# Side-chain changes in an antibody Fv modelled against the E9imm peptide

Target, the E9imm peptide from Actinomycetes: MLDITRAELIELVRRVMAADEDTDTYLQLLDTRTPHPAIADLIFHPPIELRDASAEQIVDAALSYRPIVL

Starting Fv, with heavy (HC) and light (LC) chains each numbered sequentially: VH: EVQLLESGGGLVQPGGSLRLSCAASGFTFRYHDMSWVRQAPGKGLEWVSAINGNGGSTYYADSVKGRFTISRDNSKNTLYLQMNSLRAEDTAVYYCAKGYRPSYGFKFWGQGTLVTVSS VL: DIQMTQSPSSLSASVGDRVTITCRASQSIDYYLNWYQQKPGKAPKLLIYAADKLRSGVPSRFSGSGSGTDFTLTISSLQPEDFATYYCQQGYSPTYTFGQGTKVEIK

A model of the two together, with the target as the first chain:
């Protein structure tokens, strides 16, 4: 479990989605606080079911990610 | 401060091969899509290729598909363009470029490296 | 590929003139349209992104408008440093296609 709230993660994603400043620190926090292995790609190249997704939907997808273990 | 530095350009004969590199610094390389953009002498800008931050997806202009391969080494902060089966029309200055988001254009450009394909 | 067509290909103008350049996409690109300035021997410089958003440090005499397929770059009062070539570029989907460019020359 990560120490950051869902609301805080949503605000980080909103900042990254605006993409008008350097957001590497925000991406680093998202990368370390969610199980998703490629958070920048999720935000910038979402799968079709998440196209036009809100920041909330992106965060929920990132938090619910389950890697396929082989 | 973001810095992009291309290298590997030069003179090559038609049908030849060349590999371009772009050394990146000042940002977390693996978070960012990277593109190659070229400009033939006296001509306009042509987008060539792009690659996702993690390297999982690659994209090519129709004019280079099957001949050029984009790749990246995130441990070395380096972007590559392998150019095979080179043609005279590939003669151009090649830039590596990035933005904070590819949909919002390229804020950062290297100085470019010249590729000349001539018999 | 989404094709981007600029008009005009070139224009001549005087300092102080209002300059308008248009860009048309072959399909809707929503608002994902970027504008660049390029001077000889230099890499392009991003001016406007997302159709109408001005990059930090870009003079306010530059503005963008449009959505869908038709877009406009306006320079409200041309300055000596604005003589350059301008490109539009779609950011909607790869292959991030550029327009052919518009050269703005001194009259």

All structures and outcomes are computational predictions, and none comes from an assay.

## HC T28L

HC T28L is predicted to enhance affinity. In CDR-H1, leucine gives up threonine's side-chain hydrogen bond to target D24 but keeps the backbone bond and extends its packing from D24 to target Q28. Broader coverage of this helix apparently outweighs the lost bond. The variant becomes the current lead.

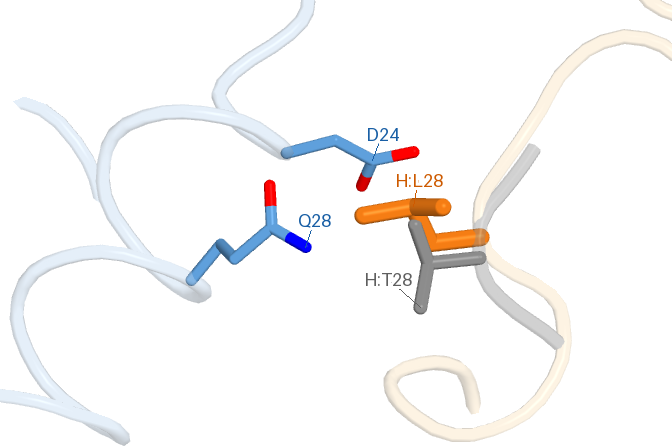
HC T28L beside target D24 and Q28, with the old side chain in gray, the new one in orange and target residues in blue. Here and below, any dashes link polar atoms that lie close in one sampled model; a bond that most other predictions lack is treated as absent in the text.

## HC N52Y, HC N54S and LC P94N

After HC N52Y, HC N54S and LC P94N, the modelled Fv holds the target more tightly than the current lead does. In CDR-H2, both asparagines hydrogen-bond to target D41. HC Y52 instead lies against target D41 and H45 and hydrogen-bonds to H45, while HC S54 bonds to D41 through both backbone and side chain. LC N94 grazes H45, and HC P102 gains contact with it. The gain cannot be assigned to one change, and all three are carried forward.

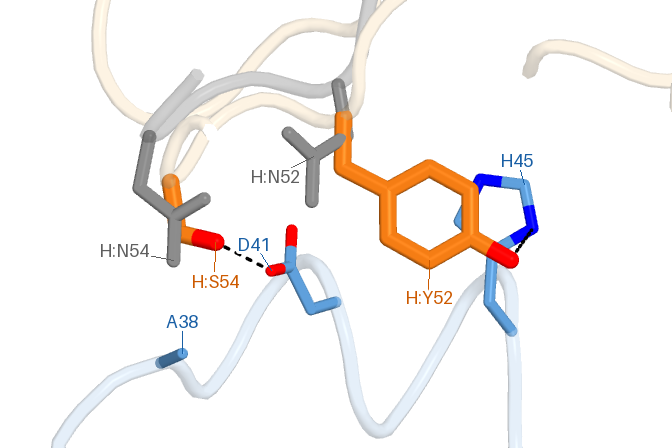
HC N52Y and N54S with target A38, D41 and H45.

## HC P102Y

The model suggests that HC P102Y greatly loosens binding. This CDR-H3 proline rests against target F44 and H45, whereas tyrosine keeps only F44. HC Y100 also loses target D22. Proline's compact ring may both fit the site and hold the loop in shape, so it stays.

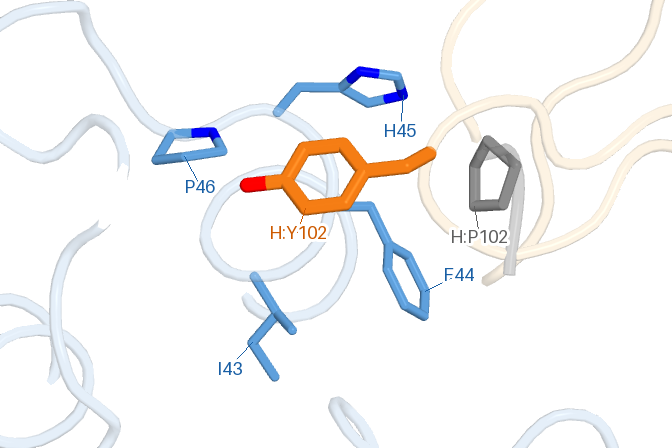
HC P102Y with target I43, F44, H45 and P46.

## HC Y100K, HC Y104G and LC Y49Q

HC Y100K, HC Y104G and LC Y49Q together reduce predicted affinity and are discarded. HC K100 leaves the acidic target loop D20–D22 for target F44 and the backbone of V16 and A19. HC G104 loses a faint contact with target M17–A19, and framework LC Q49 loses tyrosine's hydrogen bond to target D20. HC R101 loses its bond to target M17, and HC P102 its contacts with F44 and H45, suggesting a wider disturbance of CDR-H3.

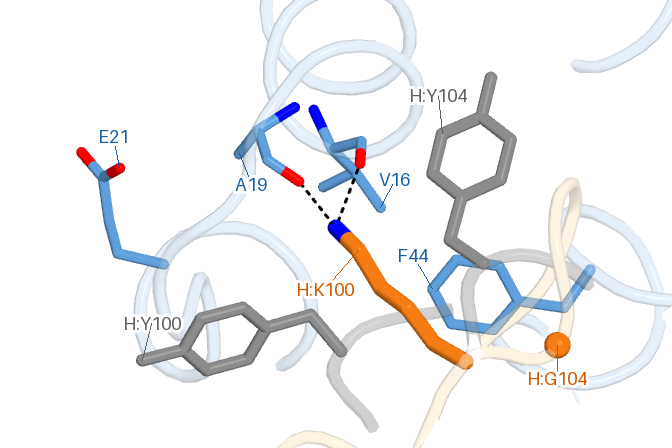
HC Y100K and Y104G with target V16, A19, E21 and F44, the old binder laid onto the new pose.

## HC Y31D, HC Y100F and HC P102K

With HC Y31D, Y100F and P102K, the Fv is expected to bind far more loosely than the current lead, which is retained. The model cannot place the variant reliably, so its contacts are unknown. In the lead, HC Y31 covers target L27, Q28, D31 and A40 and hydrogen-bonds to D31. An aspartate could be repelled there, although the other changes may also contribute.

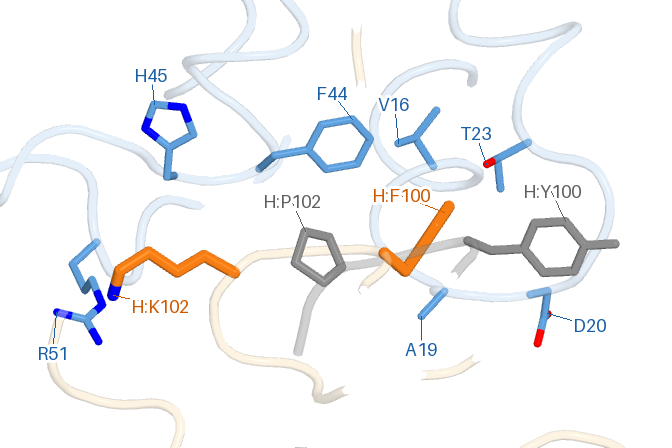
HC Y100F and P102K with target residues including A19, D20, F44 and H45.

## HC H32K

The modelled complex indicates that HC H32K weakens binding. Histidine's hydrogen bond to target D24 becomes a salt bridge, yet the result is poorer, which the contacts do not explain. Lysine's flexibility or the cost of desolvating its charge may be responsible. Histidine is kept.

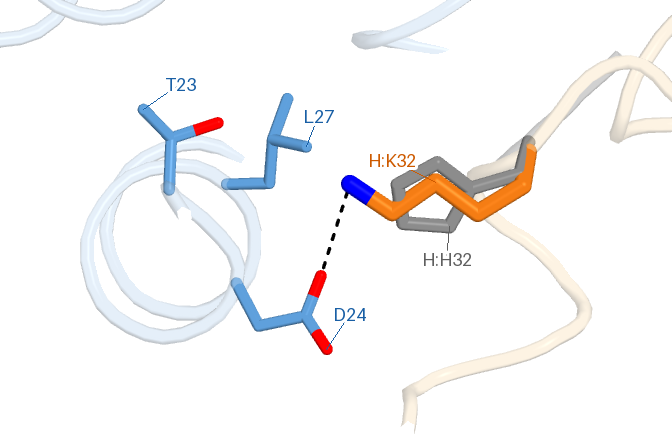
HC H32K with target T23, D24 and L27.

## HC F27L, HC Y100F and LC Y49F

HC F27L, HC Y100F and LC Y49F are jointly predicted to be affinity-reducing. HC position 27 only brushes target D24 with either side chain. HC F100 shifts from target D20–D22 to A19–E21, and LC F49, lacking a hydroxyl, touches D20 without hydrogen-bonding to it. Target D22 gains contact with HC H32 and a salt bridge to HC K98, but these evidently do not compensate. The lead is unchanged.

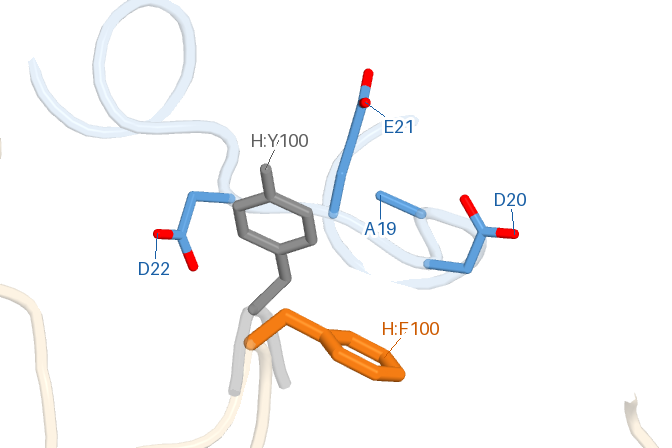
HC Y100F with target A19, D20, E21 and D22.

## HC L28T, HC R30S and LC N94P

After HC L28T, HC R30S and LC N94P, the predicted hold on the target is looser than the current lead's. HC T28 regains its side-chain bond to target D24 but loses leucine's packing against D24 and Q28. HC S30 drops arginine's marginal contacts with target Q28 and D31, and LC P94 no longer reaches H45. The result agrees with the earlier preference for leucine without isolating it, and no change is adopted.

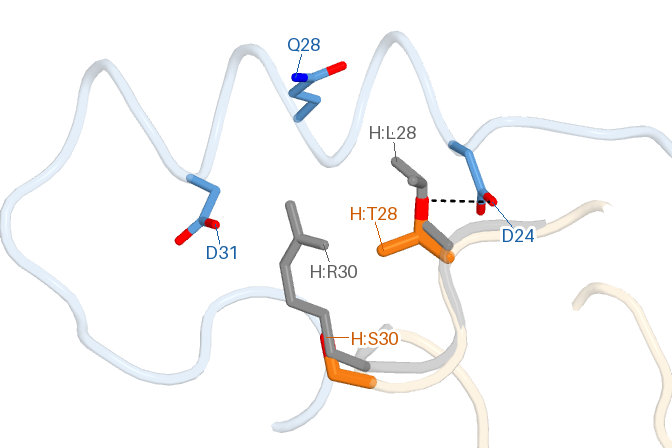
HC L28T and R30S with target D24, Q28 and D31.

## HC Y31W, HC Y52R and HC Y104I

The model suggests that HC Y31W, Y52R and Y104I loosen binding severely, and they are set aside. No dependable binding geometry emerges. The replaced tyrosines include HC Y31, which hydrogen-bonds to target D31, and HC Y52, which does so to target H45. Removing both plausibly matters more than altering the peripheral HC Y104.

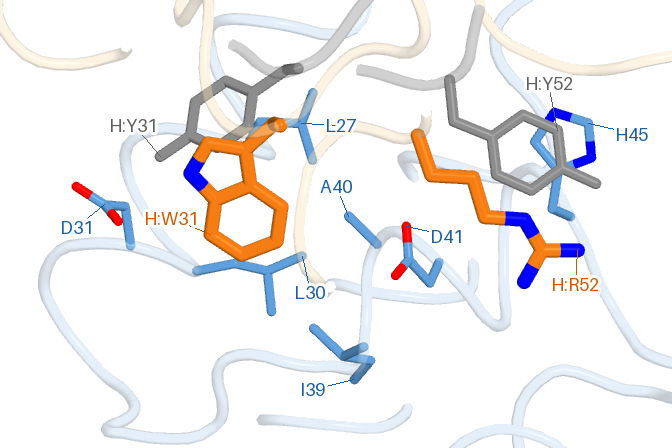
HC Y31W and Y52R with target residues including L27, D31, D41 and H45.

## HC Y31V, HC D33L and LC Y96D

HC Y31V, HC D33L and LC Y96D strongly reduce predicted affinity, and the pose is again uncertain. Valine lacks the reach and hydroxyl of HC Y31. Leucine removes the charge of HC D33 near target D41, but cannot reproduce its hydrogen bond to H45. LC Y96 makes only glancing contact with H45 in the lead. The effects are inseparable, and all three changes are dropped.

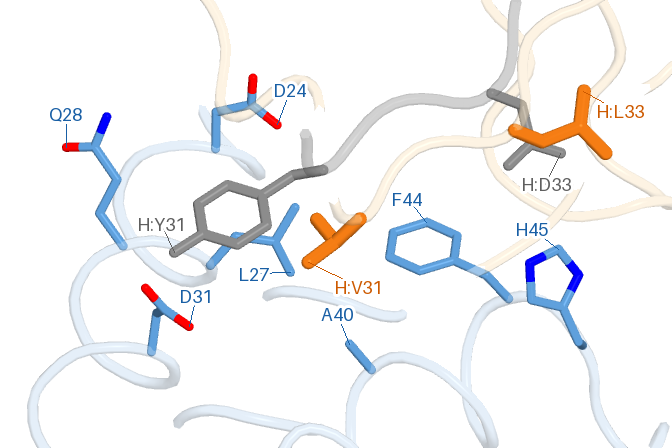
HC Y31V and D33L with target residues including L27, D31, F44 and H45.

## HC R30H, HC R101Q and LC L54Y

With HC R30H, HC R101Q and LC L54Y, the modelled Fv binds about as tightly as the current lead, which stays. HC Q101 preserves arginine's hydrogen bond to the target M17 backbone and its contact with F44, while trading packing against M17 for A19. A positive charge therefore seems dispensable here. HC H30 loses only marginal contacts, and LC position 54 has no steady contact in either form.

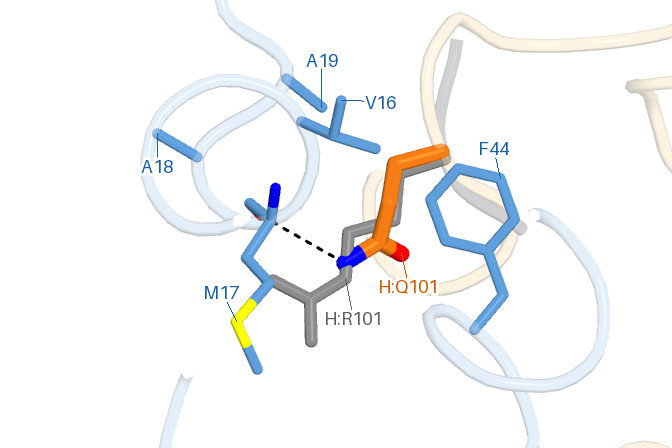
HC R101Q with target V16, M17, A18, A19 and F44.

## HC F27Y, HC Y31L and HC Y52R

The modelled complex points to much weaker binding with HC F27Y, Y31L and Y52R. HC L31 still touches target L27 and D31 but loses Q28, A40 and the bond to D31. HC R52 forms a salt bridge with target D41 and loses the bond to H45, while HC S54 loses its side-chain bond to D41. HC Y27 remains peripheral. The lost hydrogen bonds may outweigh the new charge pair, and the variant is not kept.

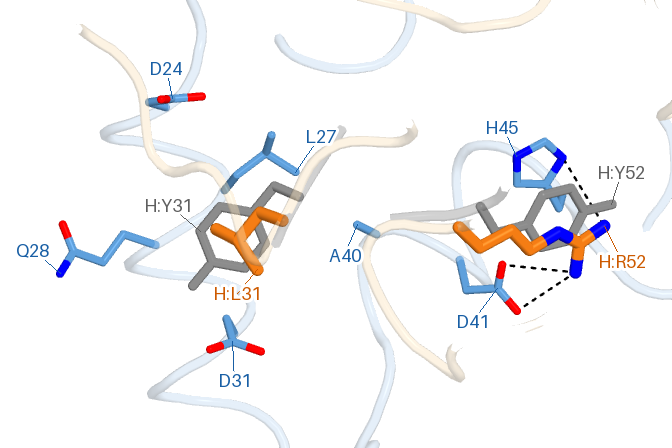
HC Y31L and Y52R with target residues including L27, D31, D41 and H45.

## HC D33H, HC Y100N and HC P102E

HC D33H, Y100N and P102E are predicted to be strongly affinity-reducing, and the pose shifts. HC H33 loses target H45 and only skims F44. HC N100 replaces broad packing with a hydrogen bond to target E21, while HC E102 leaves F44 and H45 and sits near the like charge of E21. Lost contacts around H45 and this repulsion may both contribute. The lead stands.

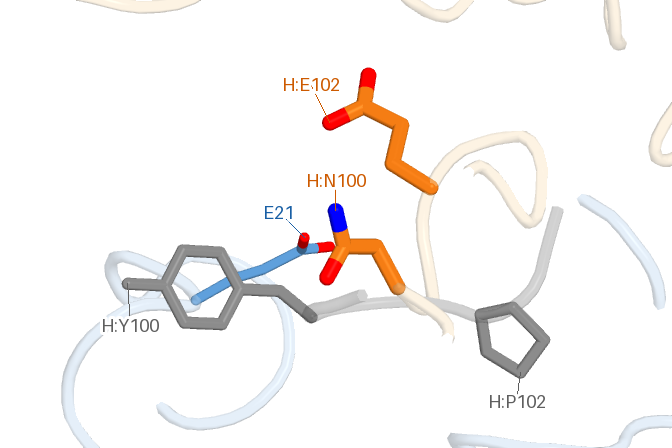
HC Y100N and P102E with target E21, the old binder laid onto the new pose.

## HC F27L

After HC F27L alone, the Fv is expected to hold the target more loosely than the current lead does. Both side chains make only slight contact with target D24, so the contacts offer no explanation. Phenylalanine may support the shape of CDR-H1, and it is retained.

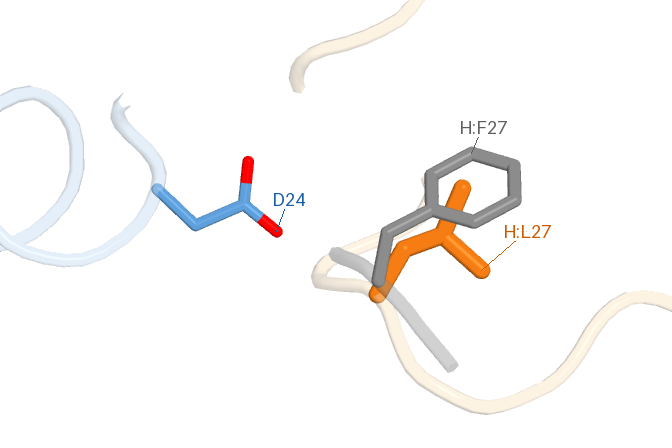
HC F27L with target D24.

## HC S54R

The model suggests that HC S54R greatly loosens binding. Arginine forms a salt bridge with target D41 and bonds to the backbone of target P37, but serine's hydrogen bonds to D41 disappear. The pose shifts, separating HC Y52 from D41 and HC Y31 from target Q28. The site seems to suit a short polar side chain, and serine stays.

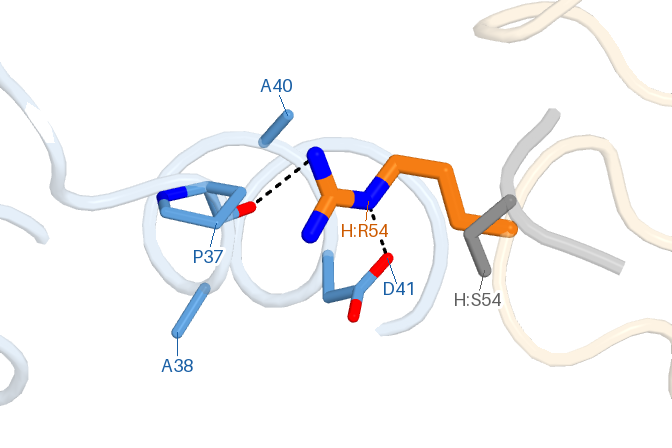
HC S54R with target P37, A38, A40 and D41.

## HC G53A

HC G53A is predicted to be affinity-enhancing. The backbone hydrogen bond to target D41 persists and HC Y31 loses contact with target A40, so the contacts do not account for the gain. Alanine may restrict CDR-H2 to a conformation suited to D41. This variant becomes the current lead.

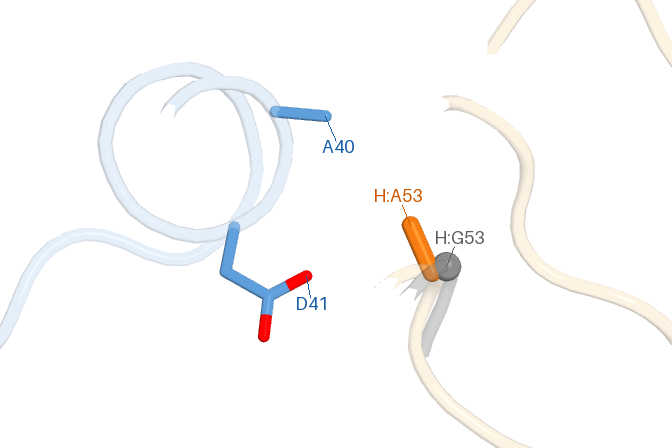
HC G53A with target A40 and D41.

## HC L28T, HC Y52W and HC A53G

With HC L28T, Y52W and A53G, modelled binding is looser than in the current lead, and none is adopted. HC T28 exchanges packing for side-chain bonds to target D24 and Q28, while HC W52 reproduces tyrosine's contacts with D41 and H45. HC G53 and S54 lose their backbone bonds to D41. Because two favorable changes are reversed, tryptophan cannot be judged separately.

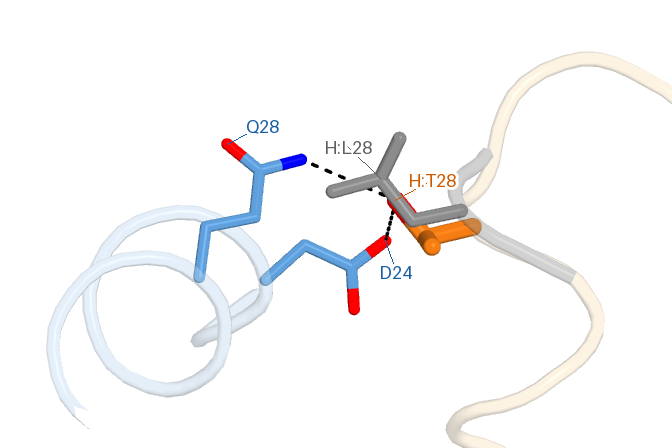
HC L28T with target D24 and Q28.

## HC Y52R

The modelled complex indicates that HC Y52R alone weakens binding. Arginine still lies against target D41 and H45, but loses the hydrogen bond to H45 and here forms no salt bridge. Tyrosine's rigid ring and hydroxyl appear to fit better, and it is kept.

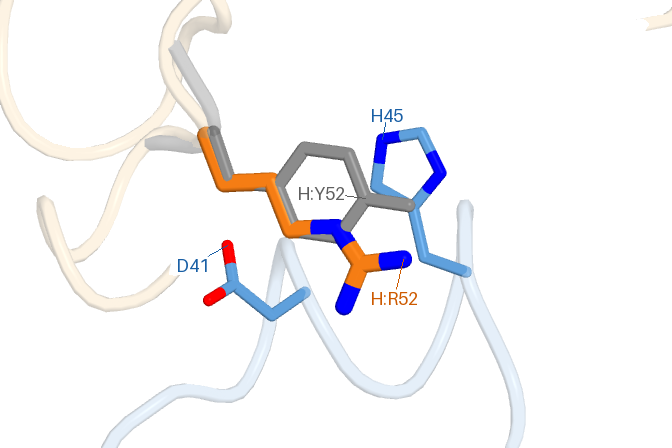
HC Y52R with target D41 and H45.

## The final design and what the target favors

The best design carries HC T28L, N52Y, G53A and N54S with LC P94N. Its interface is confidently modelled, and its predicted binding is far stronger than that of the starting Fv.

Final sequence: VH: EVQLLESGGGLVQPGGSLRLSCAASGFLFRYHDMSWVRQAPGKGLEWVSAIYASGGSTYYADSVKGRFTISRDNSKNTLYLQMNSLRAEDTAVYYCAKGYRPSYGFKFWGQGTLVTVSS VL: DIQMTQSPSSLSASVGDRVTITCRASQSIDYYLNWYQQKPGKAPKLLIYAADKLRSGVPSRFSGSGSGTDFTLTISSLQPEDFATYYCQQGYSNTYTFGQGTKVEIK

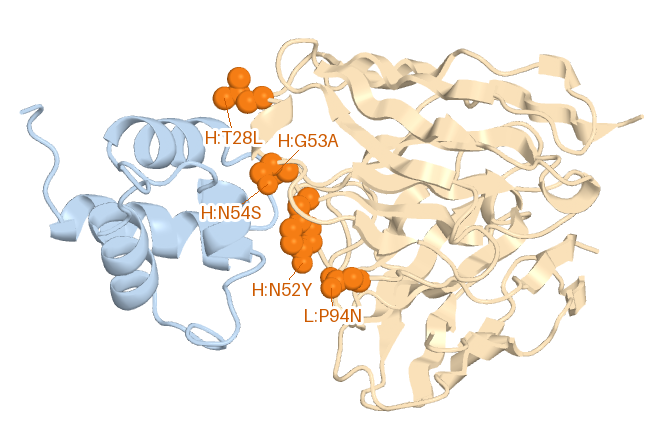
The final complex, with the target in pale blue, the binder in pale orange and side chains that differ from the start as orange spheres.

Along the target helix from D24 to D31, the predictions favor leucine at HC 28 for packing and histidine at HC 32 for hydrogen bonding, with phenylalanine retained at HC 27. They also support the ring and hydroxyl of HC Y31: every variant replacing it fares far worse, though always alongside other changes.

Around target D41, F44 and H45, they favor tyrosine at HC 52, small residues at HC 53 and 54 (alanine and serine), and compact proline at HC 102. HC D33 bonds to H45 and is never changed alone. HC 101 needs to reach the target M17 backbone, apparently with or without a charge. At the target's D20–D22 loop, the combined variants support keeping tyrosines at HC 100 and LC 49.

The predictions argue against extra bulk at HC 102 and against adding positive charge simply because the target is acidic. HC H32K, Y52R and S54R each reduce predicted affinity alone, even where a salt bridge forms.